Engineer: The site includes the very first residue of the target, a methionine just ahead of a strand. The target is a KilA-N domain protein from Bacteroides, possibly just one domain of it: MAELRILDFNGTQVSFVVGGRTVLVCVSELSKSLTKAQQPSRWLATKQAKELIRQISQMKRIQVESLVNVRHGGVINGTWMYAEVAVAYAKWLSPEIGKNCSEGIKEVIGVKTSK

The starting binder is an antibody Fv: VH: QVQLVQSGAEVKKPGSSVKVSCKASGGSLSDFQLSWVRQAPGQGLEWMGWILVSYELVNYAQKFQGRVIITADESSNTAYMELNSLKSEDTAVYYCAKKREDDDDDDYGSGSYALDIWGQGTMVTVSS VL: DIVLTQTPLSLPVSLGDQASISCRSSQSLVDKKGNSALHWYLQKPGQSPKLLIYKASNRASGVPDRFSGSGSGTDFTLKISRVEAEDLGVYFCSQNLRVSSTTFGAGTKLELK

The two are predicted to dock like this:
Amino acid sequence: MAELRILDFNGTQVSFVVGGRTVLVCVSELSKSLTKAQQPSRWLATKQAKELIRQISQMKRIQVESLVNVRHGGVINGTWMYAEVAVAYAKWLSPEIGKNCSEGIKEVIGVKTSK
Amino acid sequence: QVQLVQSGAEVKKPGSSVKVSCKASGGSLSDFQLSWVRQAPGQGLEWMGWILVSYELVNYAQKFQGRVIITADESSNTAYMELNSLKSEDTAVYYCAKKREDDDDDDYGSGSYALDIWGQGTMVTVSS
Amino acid sequence: DIVLTQTPLSLPVSLGDQASISCRSSQSLVDKKGNSALHWYLQKPGQSPKLLIYKASNRASGVPDRFSGSGSGTDFTLKISRVEAEDLGVYFCSQNLRVSSTTFGAGTKLELK
């Protein structure tokens, strides 16, 4: 059973799904009020993002296609990224957004371990 | 028609736990988003969390984070809400309630929803 | 958190009167689809809440047409055109603008004078 957590960072709500030792972040919520050039699809198209995702895929033994998931239907629509990928995208947006994403991941991991 | 039938009243001591059941009939629990809502005597309604059985997903209200566990058993078509570390202020009627299916919605969570079917409620009294 | 403020908290009426209950939200309740994420429930003594109105103005199945809801954004109203004895009880508004956030108003007790 996975848990949905929604955290608030200065009025911006960001959704996390925590299952076992995995954390997914709805990164489109990080960028919803930002420009088109800052949306996840633009970062994902960069050489730097593709190489990072490939490295994470090999390290975690997770297929590249499974590290990023776009949902147009389901629980919460948006672009969902595995935690380490999400942090990289968030830092690319800004240092503040990167910090919020990292703190959010640490927060929801602590909730999972308290059972 | 879908119906939700809850377990009977319970009397508990502070520090203990309670597990309330909610059995669905007239529909499969795996098709529902099911919420838990409580009401202290003479008080208003307080949302505790929900479960989406088909997605194996739960969500808890911040106030209850770390104390509430919502689960489901698909084979018995029954959902459960467990509340731990009980205090006297947890004395309340506990309800399970089903999200209304909306003709305009494509999926869960993409819009507003109402709770259209409610269980009969389970009184939990916490006293020393 | 989104705060819902109901007025009045107590509404004494005579049978046959028109009744009007207000719910005001601290934030706009318009969702991404343009619907207002506000719902009305009636709880009669000793009973579970019953859904009356969903998404501001839609009557739930089996709800008499003497009940009507109106409003959008932050200001919402529930009207009962001719109060009957079966309408007595506590009325709650509720919001769930997001799937993981639900709050309720404090309630309005509709009671006989």

How do they meet?

Analyst: All structures and outcomes here are computed, so they are plausible but unconfirmed by measurement. Numbering is sequential along each chain, with binder residues marked VH or VL and target residues unmarked. CDR-H2 lies along that strand, with backbone hydrogen bonds from VH Glu56 to Ala2 and from VH Val58 to Ala2 and Leu4. CDR-L3 reaches Ile6 and Gln13.

Engineer: The first round is VH D106R/S112G, in CDR-H3. What happens?

Analyst: Neither original residue touches the target consistently. The variant is predicted to bind better and becomes the parent, the design that further substitutions build on. VH Arg106 grazes Gly73 and Gly74, while VH Gly112 makes no lasting contact, which hardly explains the gain.

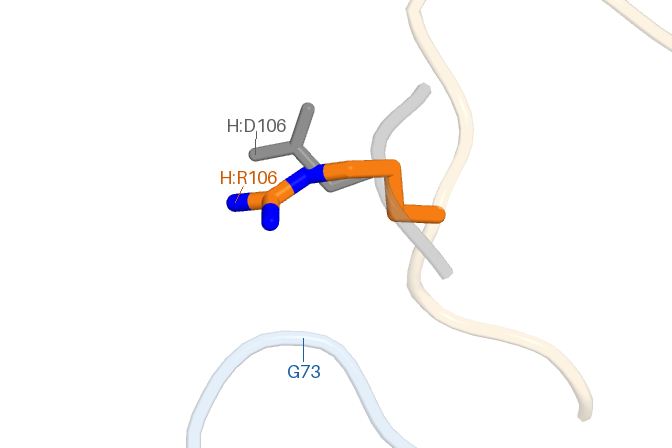
VH D106R near Gly73, with the old side chain gray, the new one orange and the target blue. Each close-up shows one of several predicted models, with close polar atoms joined by dashes; the text counts only contacts that most of the models share.

Engineer: What about VH L57V/V58Y?

Analyst: VH Leu57 rests against Ala2, Glu3, Leu4, Val17 and Val75, and VH Val58 adds contacts with Met1 and Glu3 to its backbone bonds. The modelled interface deteriorates sharply, leaving no reliable placement. Shortening one side chain and enlarging its neighbour may upset the strand pairing.

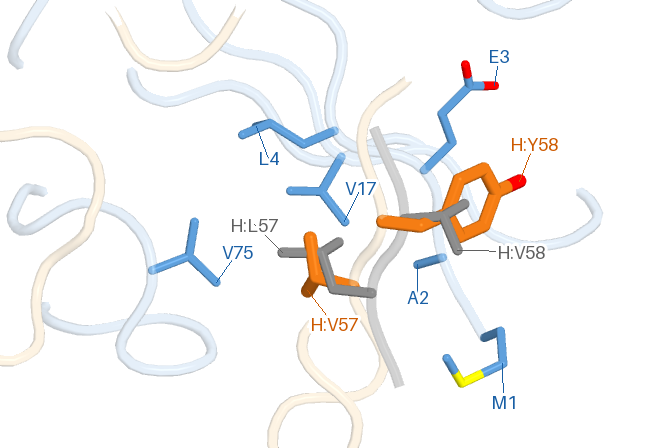
VH L57V/V58Y with Met1 to Leu4, Val17 and Val75.

Engineer: And VH Y55E with VL S100D?

Analyst: VH Tyr55 lies against Val75, and VL Ser100 only brushes Ile6. The predicted effect is strongly positive, so both are carried forward. VH Glu55 keeps the Val75 contact and gains a salt bridge to Arg71, while VL Asp100 sits more firmly against Ile6. Charge pairing is a likely contributor, though neither substitution is tested alone.

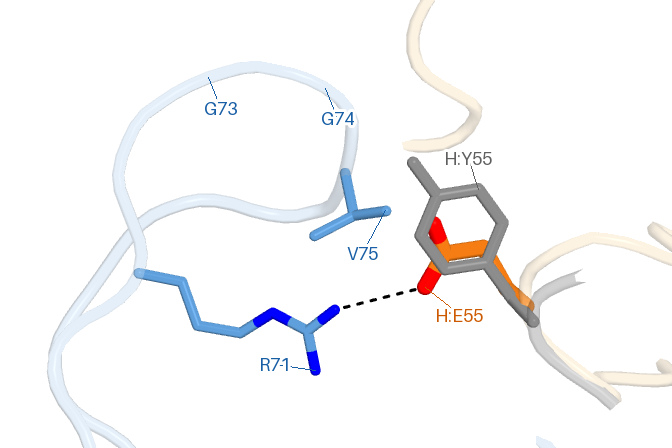
VH Y55E with Arg71, Gly73, Gly74 and Val75.

Engineer: How does VH L57R/Y108R fare?

Analyst: In this parent, VH Leu57 contacts Ala2, Glu3, Leu4 and Val17, and VH Tyr108 skims Gly74, Val75 and Ile76. This is a much poorer predicted binder, with no dependable pose. A long, charged arginine probably fits badly among the mostly nonpolar neighbours of VH 57, although the other arginine may share the blame.

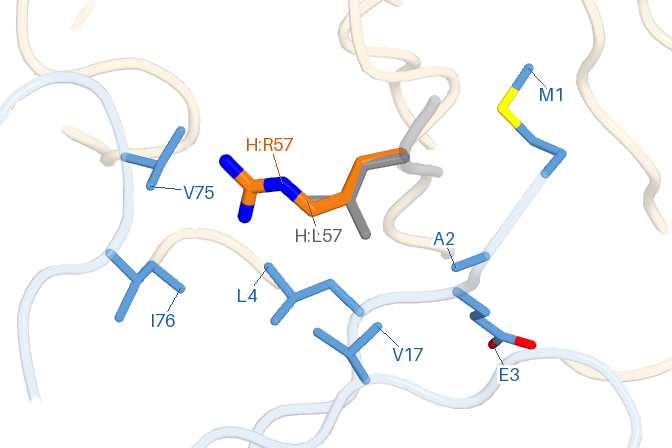
VH L57R laid onto the parent's pose, with Met1 to Leu4, Val17, Val75 and Ile76.

Engineer: What comes of VH I51V/V58L?

Analyst: Both original residues touch Met1, and VH Val58 also meets Glu3 and bonds to the strand. Predicted binding is about the same, so the parent stays. The replacements keep those contacts, though VH Leu57 loses Glu3. Modest swaps among aliphatic side chains seem tolerated at these two positions.

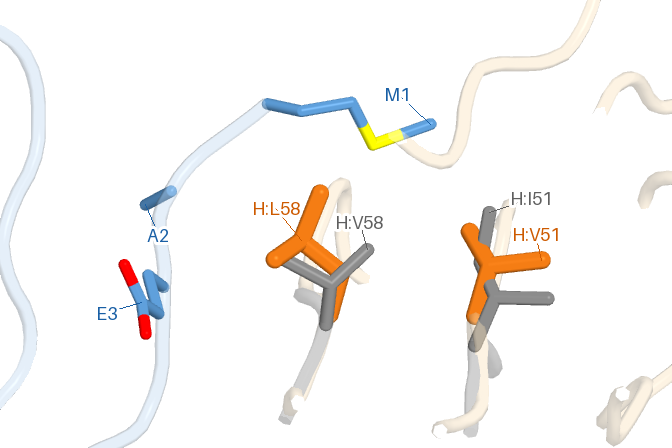
VH I51V/V58L with Met1, Ala2 and Glu3.

Engineer: What does VH E55Y/D107T do?

Analyst: VH Glu55 pairs with Arg71 and touches Val75, while VH Asp107 lightly meets Gly74 and Asn77. The variant is predicted to bind far worse. The pose shifts, VH Tyr55 keeps Val75 without the salt bridge, and VH Thr107 brushes only Gly74. This again suggests that glutamate suits VH 55, though losing the aspartate could matter too.

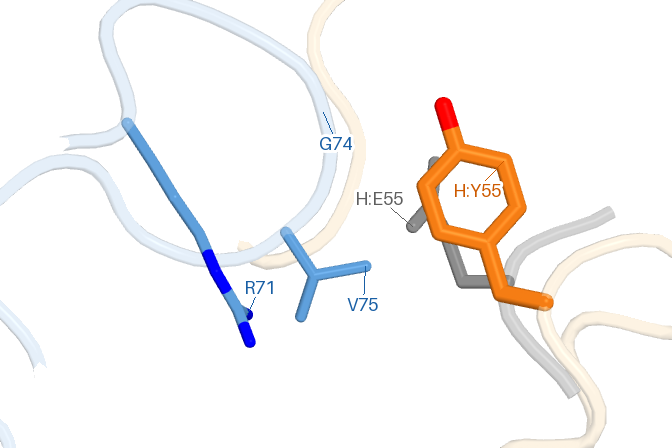
VH E55Y with Arg71, Gly74 and Val75.

Engineer: And VH N59I/G109Y?

Analyst: VH Asn59 hydrogen-bonds to the backbone of Leu4, and VH Gly109 just reaches Ile76. The predicted effect is negative. VH Ile59 now leans on Leu4 and VH Tyr109 on Ile76, but the hydrogen bond goes, as does the contact of VH Leu57 with Glu3. Isoleucine's shape may be awkward, or tyrosine may constrain a loop that glycine leaves flexible.

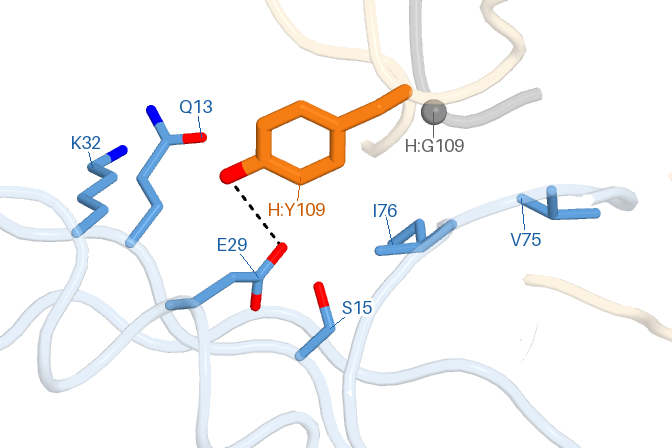
VH G109Y with Gln13, Ser15, Glu29, Lys32, Val75 and Ile76 of the target.

Engineer: What about VH E56A/L57D?

Analyst: VH Glu56 lies against Met1 and bonds to Ala2, and VH Leu57 sits against the strand and Val17. The modelled interface deteriorates severely, and no trustworthy arrangement emerges. Alanine can still make backbone bonds, so the likelier cost is placing aspartate's charge in nonpolar surroundings.

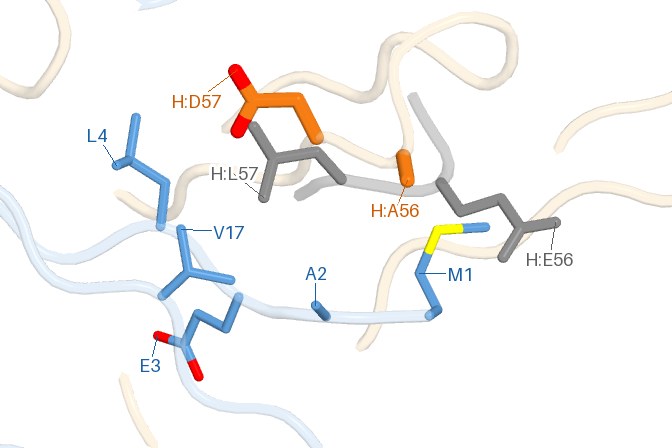
VH E56A/L57D laid onto the parent's pose, with Met1 to Leu4 and Val17.

Engineer: How about VH E56T/V58P?

Analyst: VH Glu56 and VH Val58 both touch Met1, and together supply the backbone bonds to Ala2 and Leu4. The result is a far poorer predicted binder whose position is uncertain. Proline has no amide hydrogen to donate, so it probably breaks the pairing, though threonine's part is unknown.

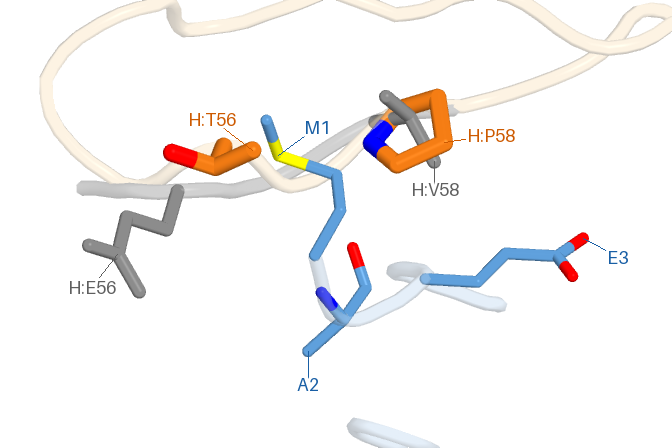
VH E56T/V58P laid onto the parent's pose, with Met1, Ala2 and Glu3.

Engineer: What happens with VH E56M/G109A?

Analyst: VH Glu56 engages Met1 and Ala2, and VH Gly109 grazes Ile76. The predicted effect is neutral, and the parent is retained. VH Met56 keeps both interactions, and VH Ala109 settles against Val75. The charge at VH 56 appears dispensable, as fits a hydrogen bond made by the backbone.

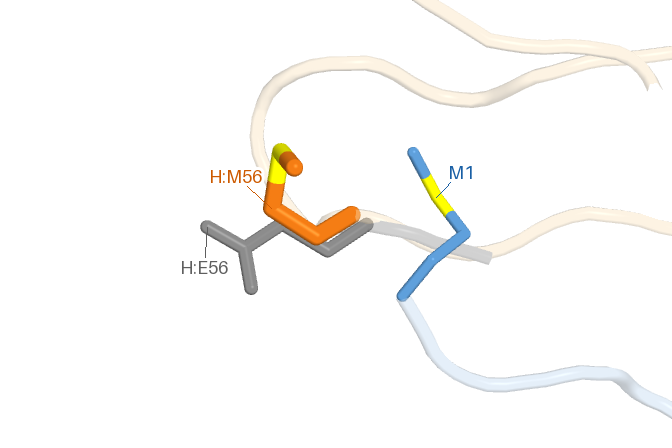
VH E56M beside Met1.

Engineer: And VH I51F/R106K?

Analyst: VH Ile51 rests on Met1, and VH Arg106 faintly touches Gly74. The modelled interface holds level, so neither is adopted. VH Phe51 still meets Met1, and VH Lys106 skims Gly73 and Gly74. The flexible methionine seems to accommodate nonpolar partners of several sizes, and lysine preserves the loop's charge.

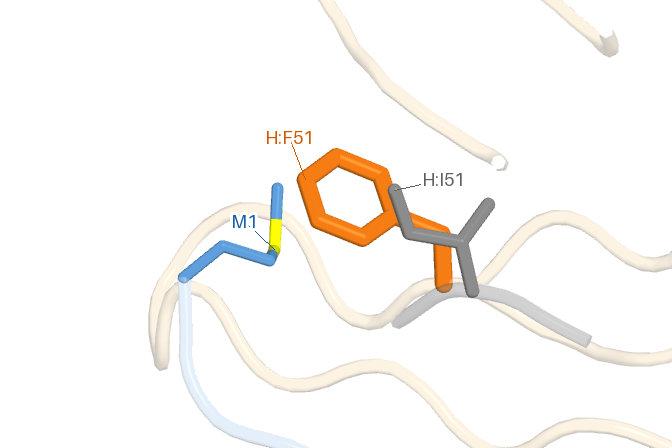
VH I51F beside Met1.

Engineer: How does VH I51R/D107I do?

Analyst: VH Ile51 has its Met1 contact, and VH Asp107 its light ones with Gly74 and Asn77. This variant is predicted to bind worse. VH Arg51 scarcely reaches Met1, and VH Ile107 has no persistent partner. Methionine may prefer a nonpolar neighbour, but both rounds that replace VH Asp107 lose ground, so either substitution could be responsible.

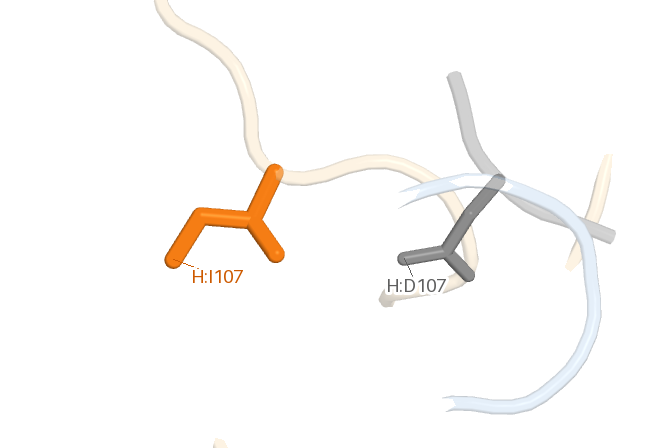
VH D107I, with the parent laid onto the new pose and no target residue near enough to draw.

Engineer: What about VH E56L with VL K32E?

Analyst: VH Glu56 contacts Met1 and Ala2, whereas VL Lys32, in CDR-L1, has no regular contact. The predicted effect is strongly negative, with no convincing pose. The contacts do not explain it, especially as methionine is tolerated at VH 56.

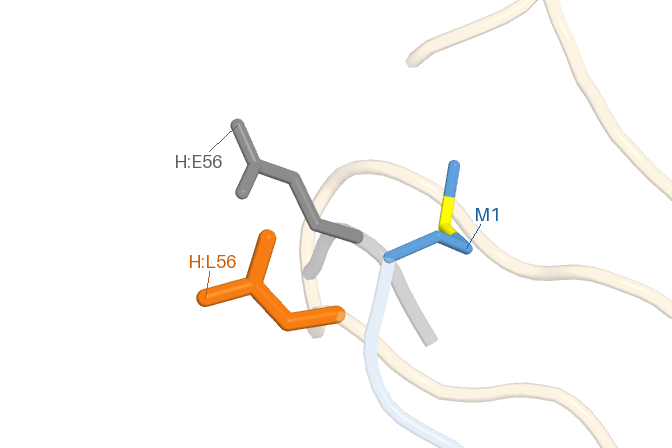
VH E56L laid onto the parent's pose, beside Met1.

Engineer: And VH L57I/Y108F?

Analyst: VH Leu57 fits against Ala2, Glu3, Leu4 and Val17, and VH Tyr108 brushes Gly74 to Ile76. The pair gives a poorer predicted binder. VH Ile57 only grazes Met1, Ala2 and Leu4, and VH Phe108 no longer reaches Ile76. Isoleucine, like valine, branches next to the backbone, so VH 57 probably needs leucine's shape as well as its nonpolar character.

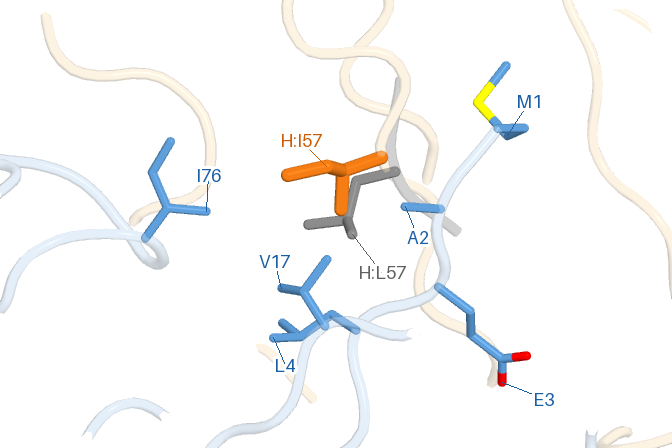
VH L57I with Met1 to Leu4, Val17 and Ile76.

Engineer: What does VH N59L/Y108N give?

Analyst: VH Asn59 bonds to the Leu4 backbone, and VH Tyr108 lightly meets Gly74 to Ile76. The modelled interface improves, making this the new parent. VH Leu59 nestles against Leu4 and VH Asn108 skims Val75 and Asn77, while VH Leu57 loses Glu3. Isoleucine at VH 59 also touches Leu4, so that contact alone is no explanation. Leucine may fit better, or the accompanying substitutions may make the difference.

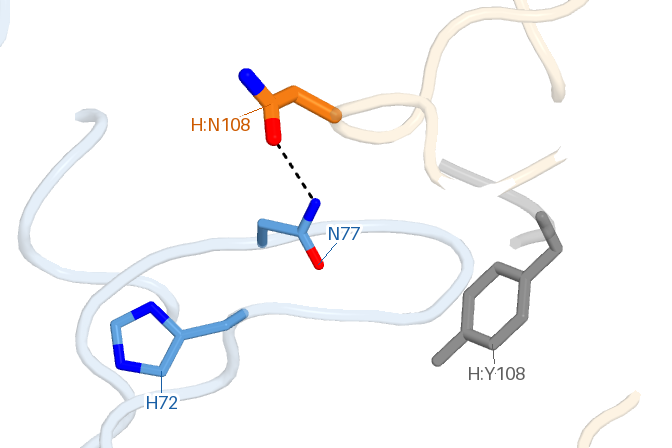
VH Y108N with His72 and Asn77, the previous parent laid onto the new pose.

Engineer: Which design is best overall?

Analyst: That one, which is predicted to bind far better than the start. It carries VH Y55E/N59L/D106R/Y108N/S112G and VL S100D: VH: QVQLVQSGAEVKKPGSSVKVSCKASGGSLSDFQLSWVRQAPGQGLEWMGWILVSEELVLYAQKFQGRVIITADESSNTAYMELNSLKSEDTAVYYCAKKREDDDDRDNGSGGYALDIWGQGTMVTVSS VL: DIVLTQTPLSLPVSLGDQASISCRSSQSLVDKKGNSALHWYLQKPGQSPKLLIYKASNRASGVPDRFSGSGSGTDFTLKISRVEAEDLGVYFCSQNLRVDSTTFGAGTKLELK

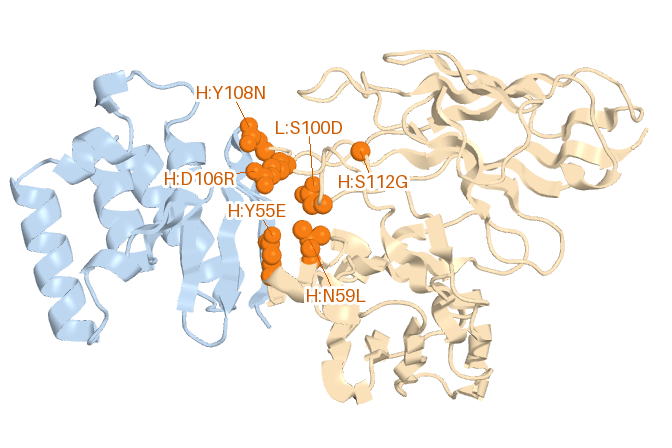
The whole final complex, target pale blue and binder pale orange, with side chains that differ from the start as orange spheres.

Engineer: So what does this target want from a binder?

Analyst: The predictions favor backbone pairing of VH 56 and VH 58 with Ala2 and Leu4, surrounded by nonpolar side chains. These are VH Leu57 against Ala2, Leu4 and Val17, VH Trp50 against Leu4 and Val75, VH Leu59 against Leu4, and isoleucine, valine or phenylalanine at VH 51 against Met1. VH 58 accepts valine or leucine, and VH 56 glutamate or methionine.

Around that core, VH Tyr60 touches Glu3, VH Gln65 hydrogen-bonds to it, VL Arg98 bonds to Gln13, and VL Asp100 meets Ile6. Glutamate appears preferable to tyrosine at VH 55, although its salt bridge to Arg71 is not among the final contacts. VL Lys32 ends up near the target's like-charged Lys32, yet the variant that reverses its charge is predicted to bind far worse.

With the caution that every substitution comes paired, the predictions argue against charge or branching next to the backbone at VH 57, proline or tyrosine at VH 58, arginine at VH 51, and removing VH Asp107.